The target is the outer-membrane lipoprotein LolB from a Betaproteobacteria bacterium.

Target sequence: MMRRMKQAWMRVALAVSLLTTGCVSPRVQEAGTLQGRLALKVAATAALPERQLSALFALGGNASQGFLELSTPLGLTLATAKWQPGRVELRTPQESMVLDDLNALAQRTLGEPMPLGAVFAWLRGRAWDQAPYEVTEGNAREPLTFEQLGWKVDLRRFAQGVLTAQRPGEPAVTLQARWDRHP

Starting minibinder sequence: SDADQAAIIGLLISLLQAPFVKDPKEKEKLKDKAYFLLKFLQKNGFEIIFNGKELTDEAFKEYFKNN

The predicted pose of the binder on its target:
């Protein structure tokens, strides 16, 4: 893959993604708030041991009006987004003590690109519509496994509130999410 | 839309990551990504409020300078 042409390739990929609208999965969940945990595991390399990051999340609403809250496992809020027609409100930590805690977590896991926008589409049971994807098991309407952005995404346990995704390579990266729908 | 939601979440995560990216080249890539997402959302009619203030070009540049 030619990394020197990323900007031109990203523009082409965006245009192609707009043309593939027929591949969107209908597994959208409409009611309640998803509350759960994300776990990211980065495999050991010669230079670094295995690294892990856990976060709590609450995801409510839908693509037009909704919210996302990310927290540490101990309940410290990391970031929030709230969206509605015409307005988006974003918050990140402003206190030095909170930023020190985040820096410690970042040293454990940061350095690996995460397509977090795509991850939250996957948490809604579908491929992200801003990038091409290939269904590897199931069908376009209801994919069971698919590949997107270099990740192999597994929705076979989605009805049980489980998502797994794997990016092979060096280092290998594994994402696991588990949630309950809160009525 | 799904594109808007993905851009909102992408922008949030880029702003969250900014203090932790120390390599100047990687910081610039993150800033460019975040700015693209900001402009995408503004073109789609969104007012973007970040930490209680409108995220203008000036506020955006200052945030990445200070973080």

All structures and substitution effects described here are computed, not measured.

What do L15Q, I48W and F50M do to the binder? Its L15, on the first helix, grazes target L90 and T92, while strand residues I48 and F50 rest on target V88 and on L90 and T92, respectively.

Prediction: A large loss, with no reliable placement on the target. Reshaping neighboring strand side chains may spoil the fit, though any of the substitutions could be responsible.

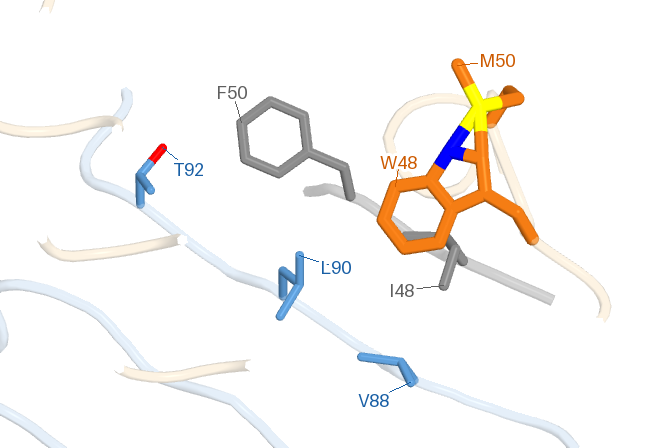
I48W and F50M overlaid on the parent's pose near target V88, L90 and T92, with old side chains gray, new ones orange and target residues blue. These views use one predicted model apiece and draw its polar contacts as dashes; only those that persist from model to model count as bonds in the text.

How about I8V, E47K and I48K? Binder I8 touches target W83 and V88, E47 forms backbone hydrogen bonds and a salt bridge to target R87, and I48 touches target V88.

Prediction: Expected affinity falls steeply, and no convincing complex emerges. Lysines facing a positive arginine and a nonpolar valine are plausible causes.

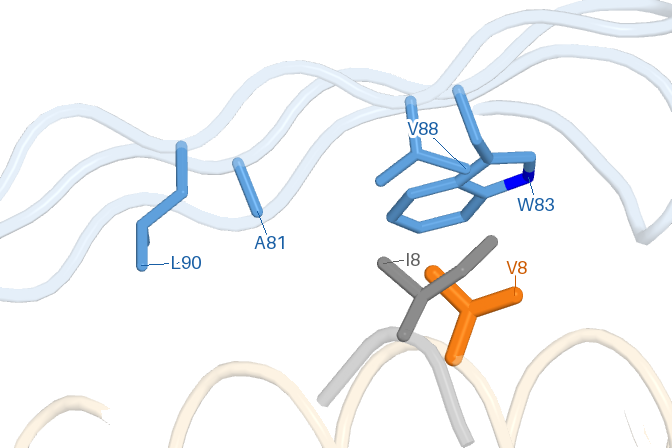
I8V beside target A81, W83, V88 and L90.

What follows from D2S, Q5E and L37F? In the first helix, D2 pairs with target R126 but lies near the like-charged D129, and Q5 touches target A63 and W83, hydrogen-bonding to A63's backbone. L37, in the second helix, has no steady contact.

Prediction: This variant is expected to be a stronger binder and becomes the parent sequence. S2 hydrogen-bonds to target D129, E5 gains a salt bridge to target R124, and F37 makes no steady contact yet. Better charge matching probably helps, although no substitution is tested alone.

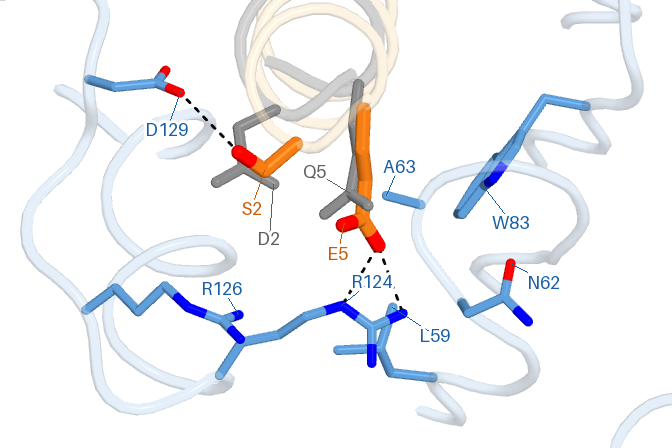
Q5E and D2S near target A63, W83, R124, R126 and D129.

Do A3K, K33E and F46Y matter? Binder A3 makes a backbone hydrogen bond to target D129, K33 brushes target M114, and loop residue F46 lies against target G86, R87 and V88.

Prediction: Affinity is essentially unchanged, so the parent stays. Y46 keeps the same partners, K3 makes only glancing contacts and E33 has no steady ones, suggesting tolerant positions.

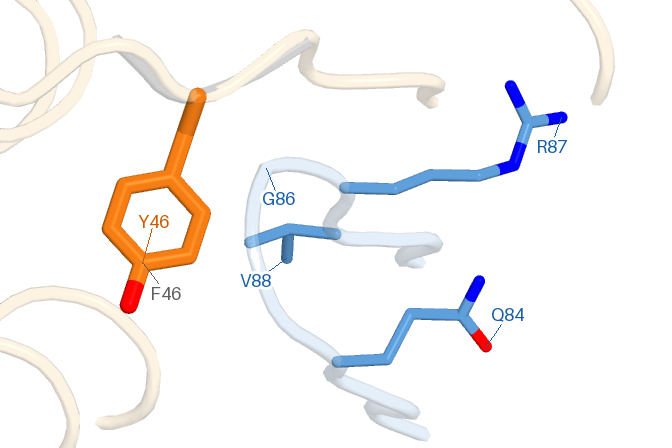
F46Y beside target G86, R87 and V88.

What happens with S1Y, I9L and F20W? Binder S1 skims target A63 and S64. Along the first helix, I9 meets target L68 and F120, and F20 meets target L102 and N103.

Prediction: Affinity falls. Y1 finds no steady partner, L9 keeps the same neighbors and W20 adds target A106, while E5 stops packing against target R124. These contacts do not clearly explain the loss.

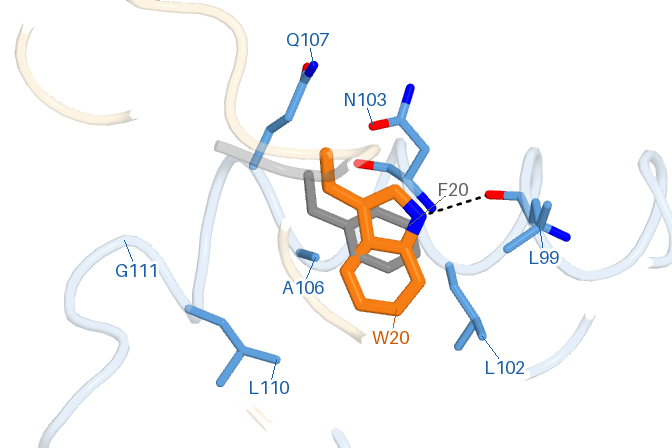
F20W near target L102, N103 and A106.

How does the binder respond to S2D, I13F and F20L? Its S2 hydrogen-bonds to target D129, I13 touches target L116, and F20 sits on target L102 and N103.

Prediction: A gain, and all three substitutions enter the parent sequence. F13 reaches target L68, L70, L116 and F120, L20 adds target A106, and the restored D2 leans on target R126. Binder Q17 also gains a hydrogen bond to target M114's backbone. Fuller coverage of the hydrophobic surface by F13 is a likely, though unisolated, contributor.

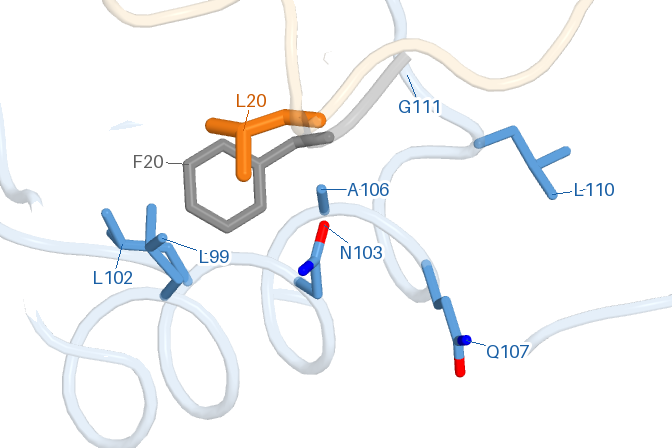
F20L near target L99, L102, N103 and A106.

What about L15F, L20N and E26P? Binder L15 is at the fringe of target L90 and T92, L20 contacts target L102, N103 and A106, and E26 grazes target P113.

Prediction: The variant is expected to be a far weaker binder, without a dependable pose. Asparagine may suit the partly nonpolar patch poorly, and proline could disturb the second helix.

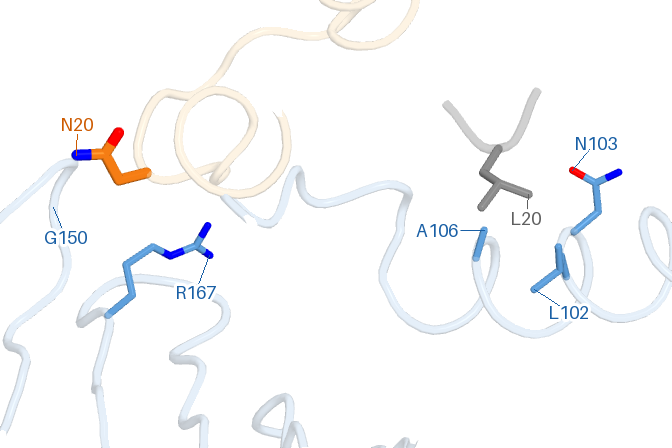
L20N overlaid on the parent's pose near target L102, N103 and A106.

What does Q17H do alone? Binder Q17 hydrogen-bonds to the backbone of target M114.

Prediction: Affinity drops. H17 makes no steady contact, so the shorter, stiffer side chain apparently gives up a useful polar interaction without replacing it.

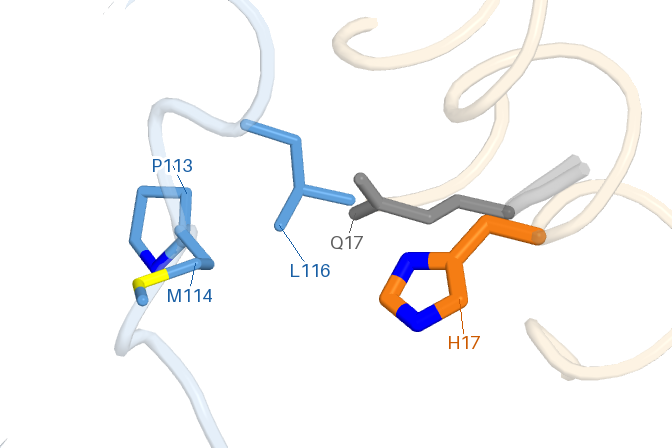
Q17H near target P113, M114 and L116.

How do E5W, L12N and F50W fare? Binder E5 now bridges to target R124 and R126, L12 lies on target A79, T80 and L90, and F50 covers target L90 and T92.

Prediction: A large loss. W5 touches target L59, W83, F120 and R124 but cannot form salt bridges, N12 retains only target L90, and W50 keeps its predecessor's partners. Lost charge pairing and a polar group on a hydrophobic face probably both contribute.

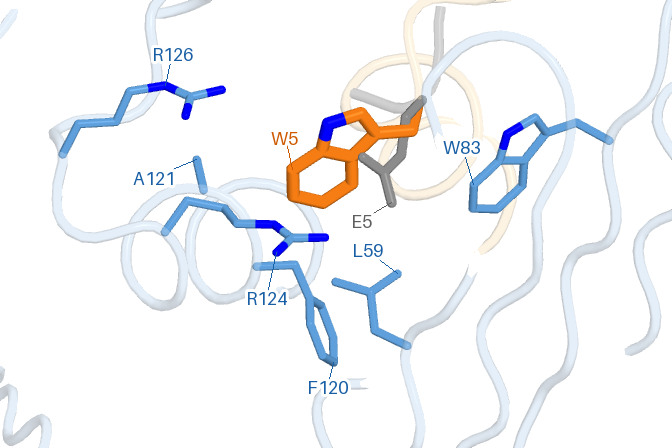
E5W among target L59, W83, F120, R124 and R126.

What comes of F13L, L15G and Q17H? Binder F13 fills the patch around target L116 and F120, L15 skims target L90 and T92, and Q17 bonds to target M114.

Prediction: Affinity falls sharply, leaving the pose uncertain. Q17H is already unfavorable alone, and a smaller residue 13 and a helix-loosening glycine may compound it.

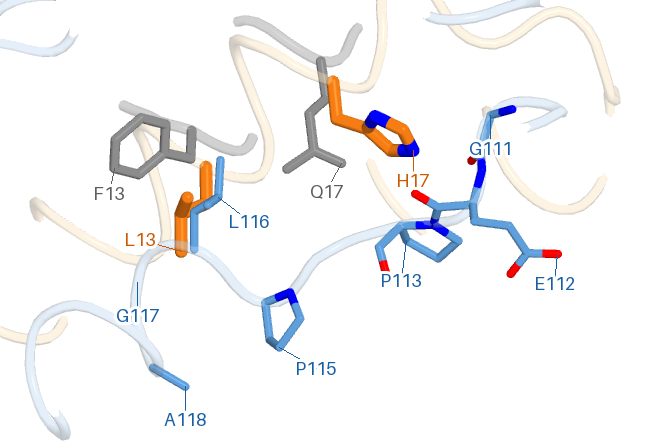
Q17H and F13L overlaid on the parent's pose near target P113, P115, L116 and G117.

What is the effect of Q17I, F40K and N51H? Binder Q17 bonds to target M114, F40 has no steady partner, and loop residue N51 hydrogen-bonds to target L90 and T92 and touches Q94.

Prediction: A weaker binder is expected. H51 keeps those bonds and adds one to target Q94, and K40 bonds to target Q130, but I17 loses contact. The E5 salt bridge to target R126 also disappears, and these losses seem to outweigh the additions.

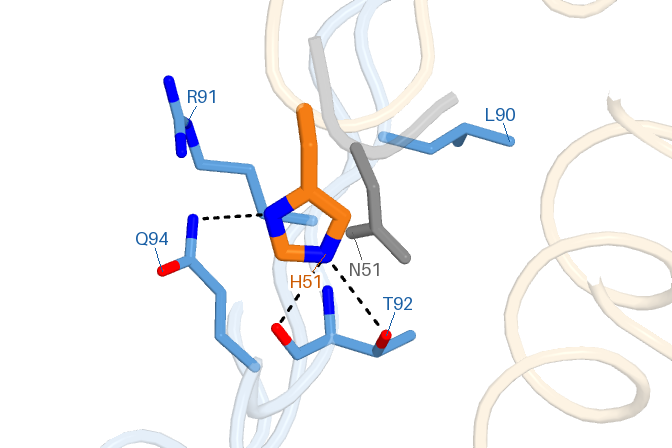
N51H beside target L90, R91, T92 and Q94.

What does I9F do by itself? Binder I9 points toward target L68 and F120.

Prediction: Affinity rises, and F9 joins the parent sequence. The ring keeps both partners and extends to target L59, W83, G117 and A121. It appears to fill a hydrophobic pocket that isoleucine leaves partly empty.

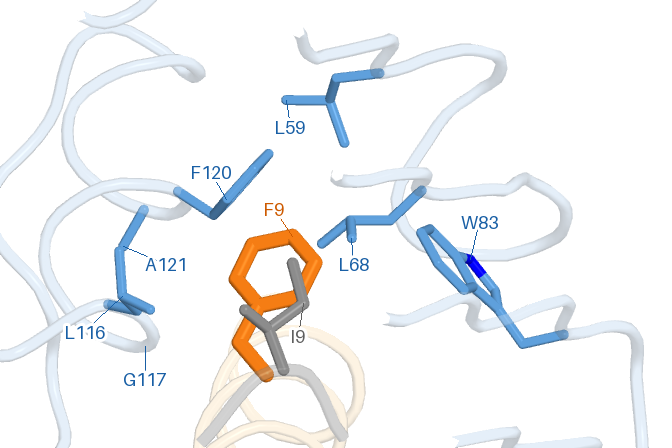
I9F among target L59, L68, W83, G117, F120 and A121.

What about F9I, L20F and N44K? Binder F9 occupies that pocket, L20 touches target L102 and N103, and N44 has no steady contact.

Prediction: A loss. I9 retreats to target L68 and F120, F20 shifts to target L99, D100 and N103, and K44 stays unengaged. Undoing I9F could account for the decline.

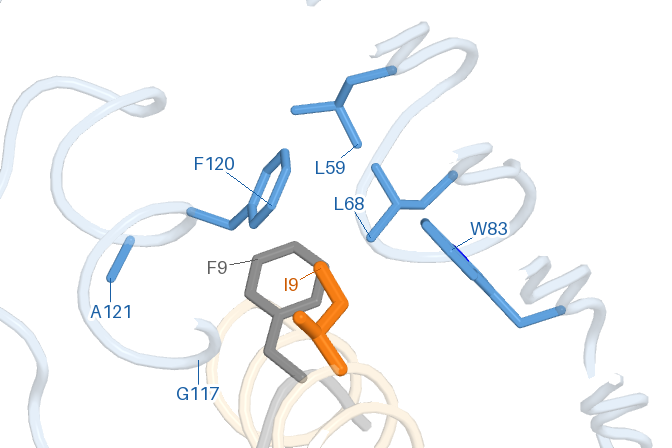
F9I among target L59, L68, W83 and F120.

How does Q17R compare? Binder Q17 still bonds to the backbone of target M114.

Prediction: No appreciable change, and glutamine is retained. R17 forms a salt bridge with target E112 instead. Unlike histidine or isoleucine, this long polar side chain finds a replacement partner, which may explain the tolerance.

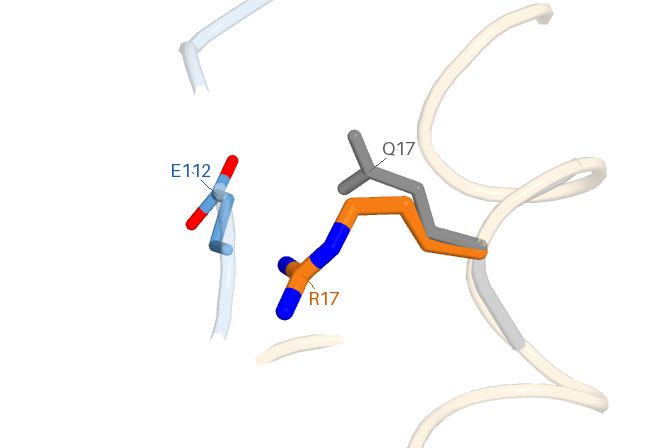
Q17R beside target E112.

What follows from A3K, F9I and N51D? Binder A3 now only brushes target D129 and Q130, F9 sits in its pocket, and N51 bonds to target L90 and T92.

Prediction: Affinity falls a long way. K3 remains peripheral and D51 keeps the hydrogen bonds, adding one to target Q94, while I9 again loses most of the pocket. That probably contributes, but the contacts do not explain the full size of the drop.

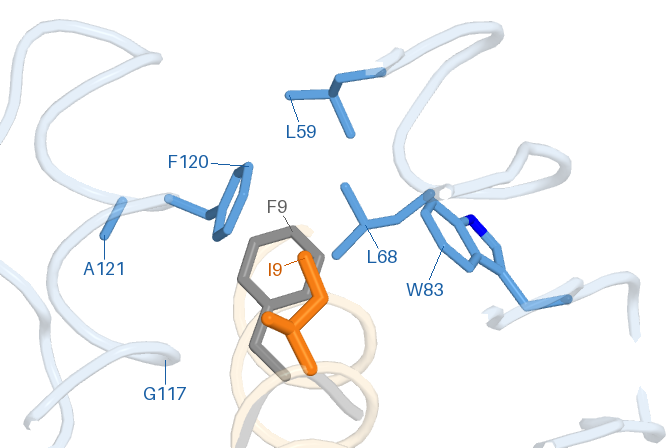
F9I near target L59, W83, G117 and A121.

What do F37W, G45T and I49L change? Binder F37 now rests on target W128 and Q130, and G45 grazes target G86. I49 touches target R87 and E89 while its backbone pairs with V88 and L90.

Prediction: Affinity holds about level, and the parent is kept. W37 adds a hydrogen bond to target Q130, and T45 contacts target G86, R87 and V88. L49 loses target R87 but preserves the backbone pairing, which may matter more.

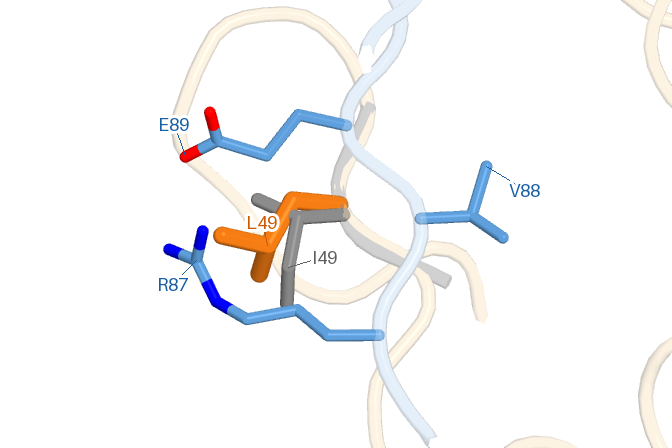
I49L beside target R87, V88 and E89.

Does G45D make a difference? Binder G45 lies in a loop, just brushing target G86.

Prediction: Neither a gain nor a loss, so glycine stays. D45 is equally peripheral, and its charge seems to find no partner.

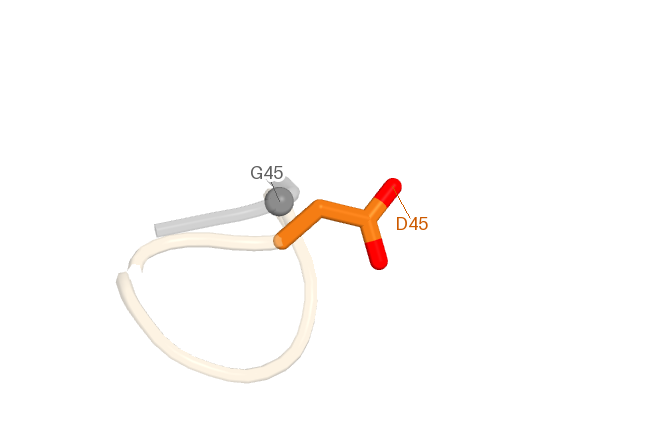
G45D, with no target residue near enough to be drawn.

What happens with I8K, F9H and F13Y? Binder I8 contacts target W83 and V88, F9 fills its pocket, and F13 touches target L68, L116, G117 and F120.

Prediction: A much weaker binder is expected. K8 keeps its neighbors and bonds to target A63's backbone, but H9 retains only target F120 and Y13 shifts to target P115 and L116. Binder D2 also loses target R126. Polar groups probably suit this hydrophobic surface poorly.

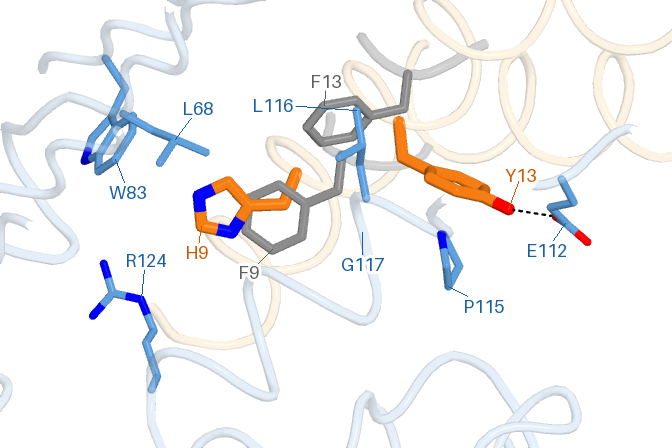
F13Y and F9H near target L68, W83, P115 and L116.

The best design overall carries Q5E, I9F, I13F, F20L and L37F, and is predicted to bind far more strongly than the start.

Final sequence: SDADEAAIFGLLFSLLQAPLVKDPKEKEKLKDKAYFFLKFLQKNGFEIIFNGKELTDEAFKEYFKNN

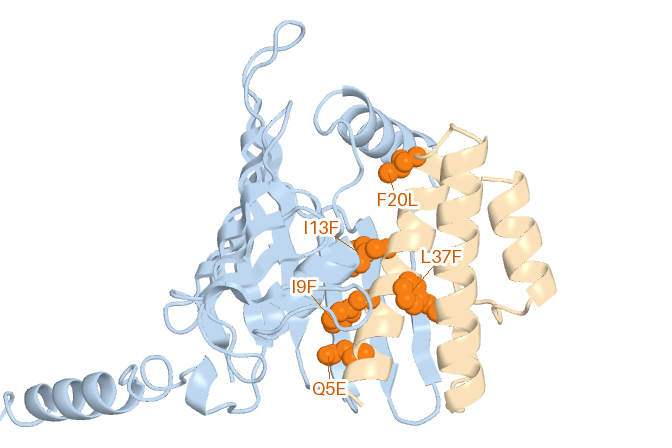
The final complex, with the target pale blue, the binder pale orange and side chains that differ from the start shown as orange spheres.

The predictions favor a hydrophobic face on the binder's first helix: F9 and F13 against target L68 and F120, supported by I8, L12, L16 and L20. F9 has the clearest evidence, since it gives a predicted gain alone. They also favor acidic D2 and E5 near target R124 and R126, and a long polar residue, glutamine or arginine, at binder position 17. Binder residues 47 to 51 pair through their backbone with target G86 to L90, with E47 facing R87 and nonpolar side chains at 48 and 50, while binder positions 45 and 46 appear more forgiving. The changes to avoid, mostly judged from combined substitutions, are smaller or polar residues on the hydrophobic face, lost charge pairing, lysine at 47 or 48, and a residue 17 that finds no polar partner.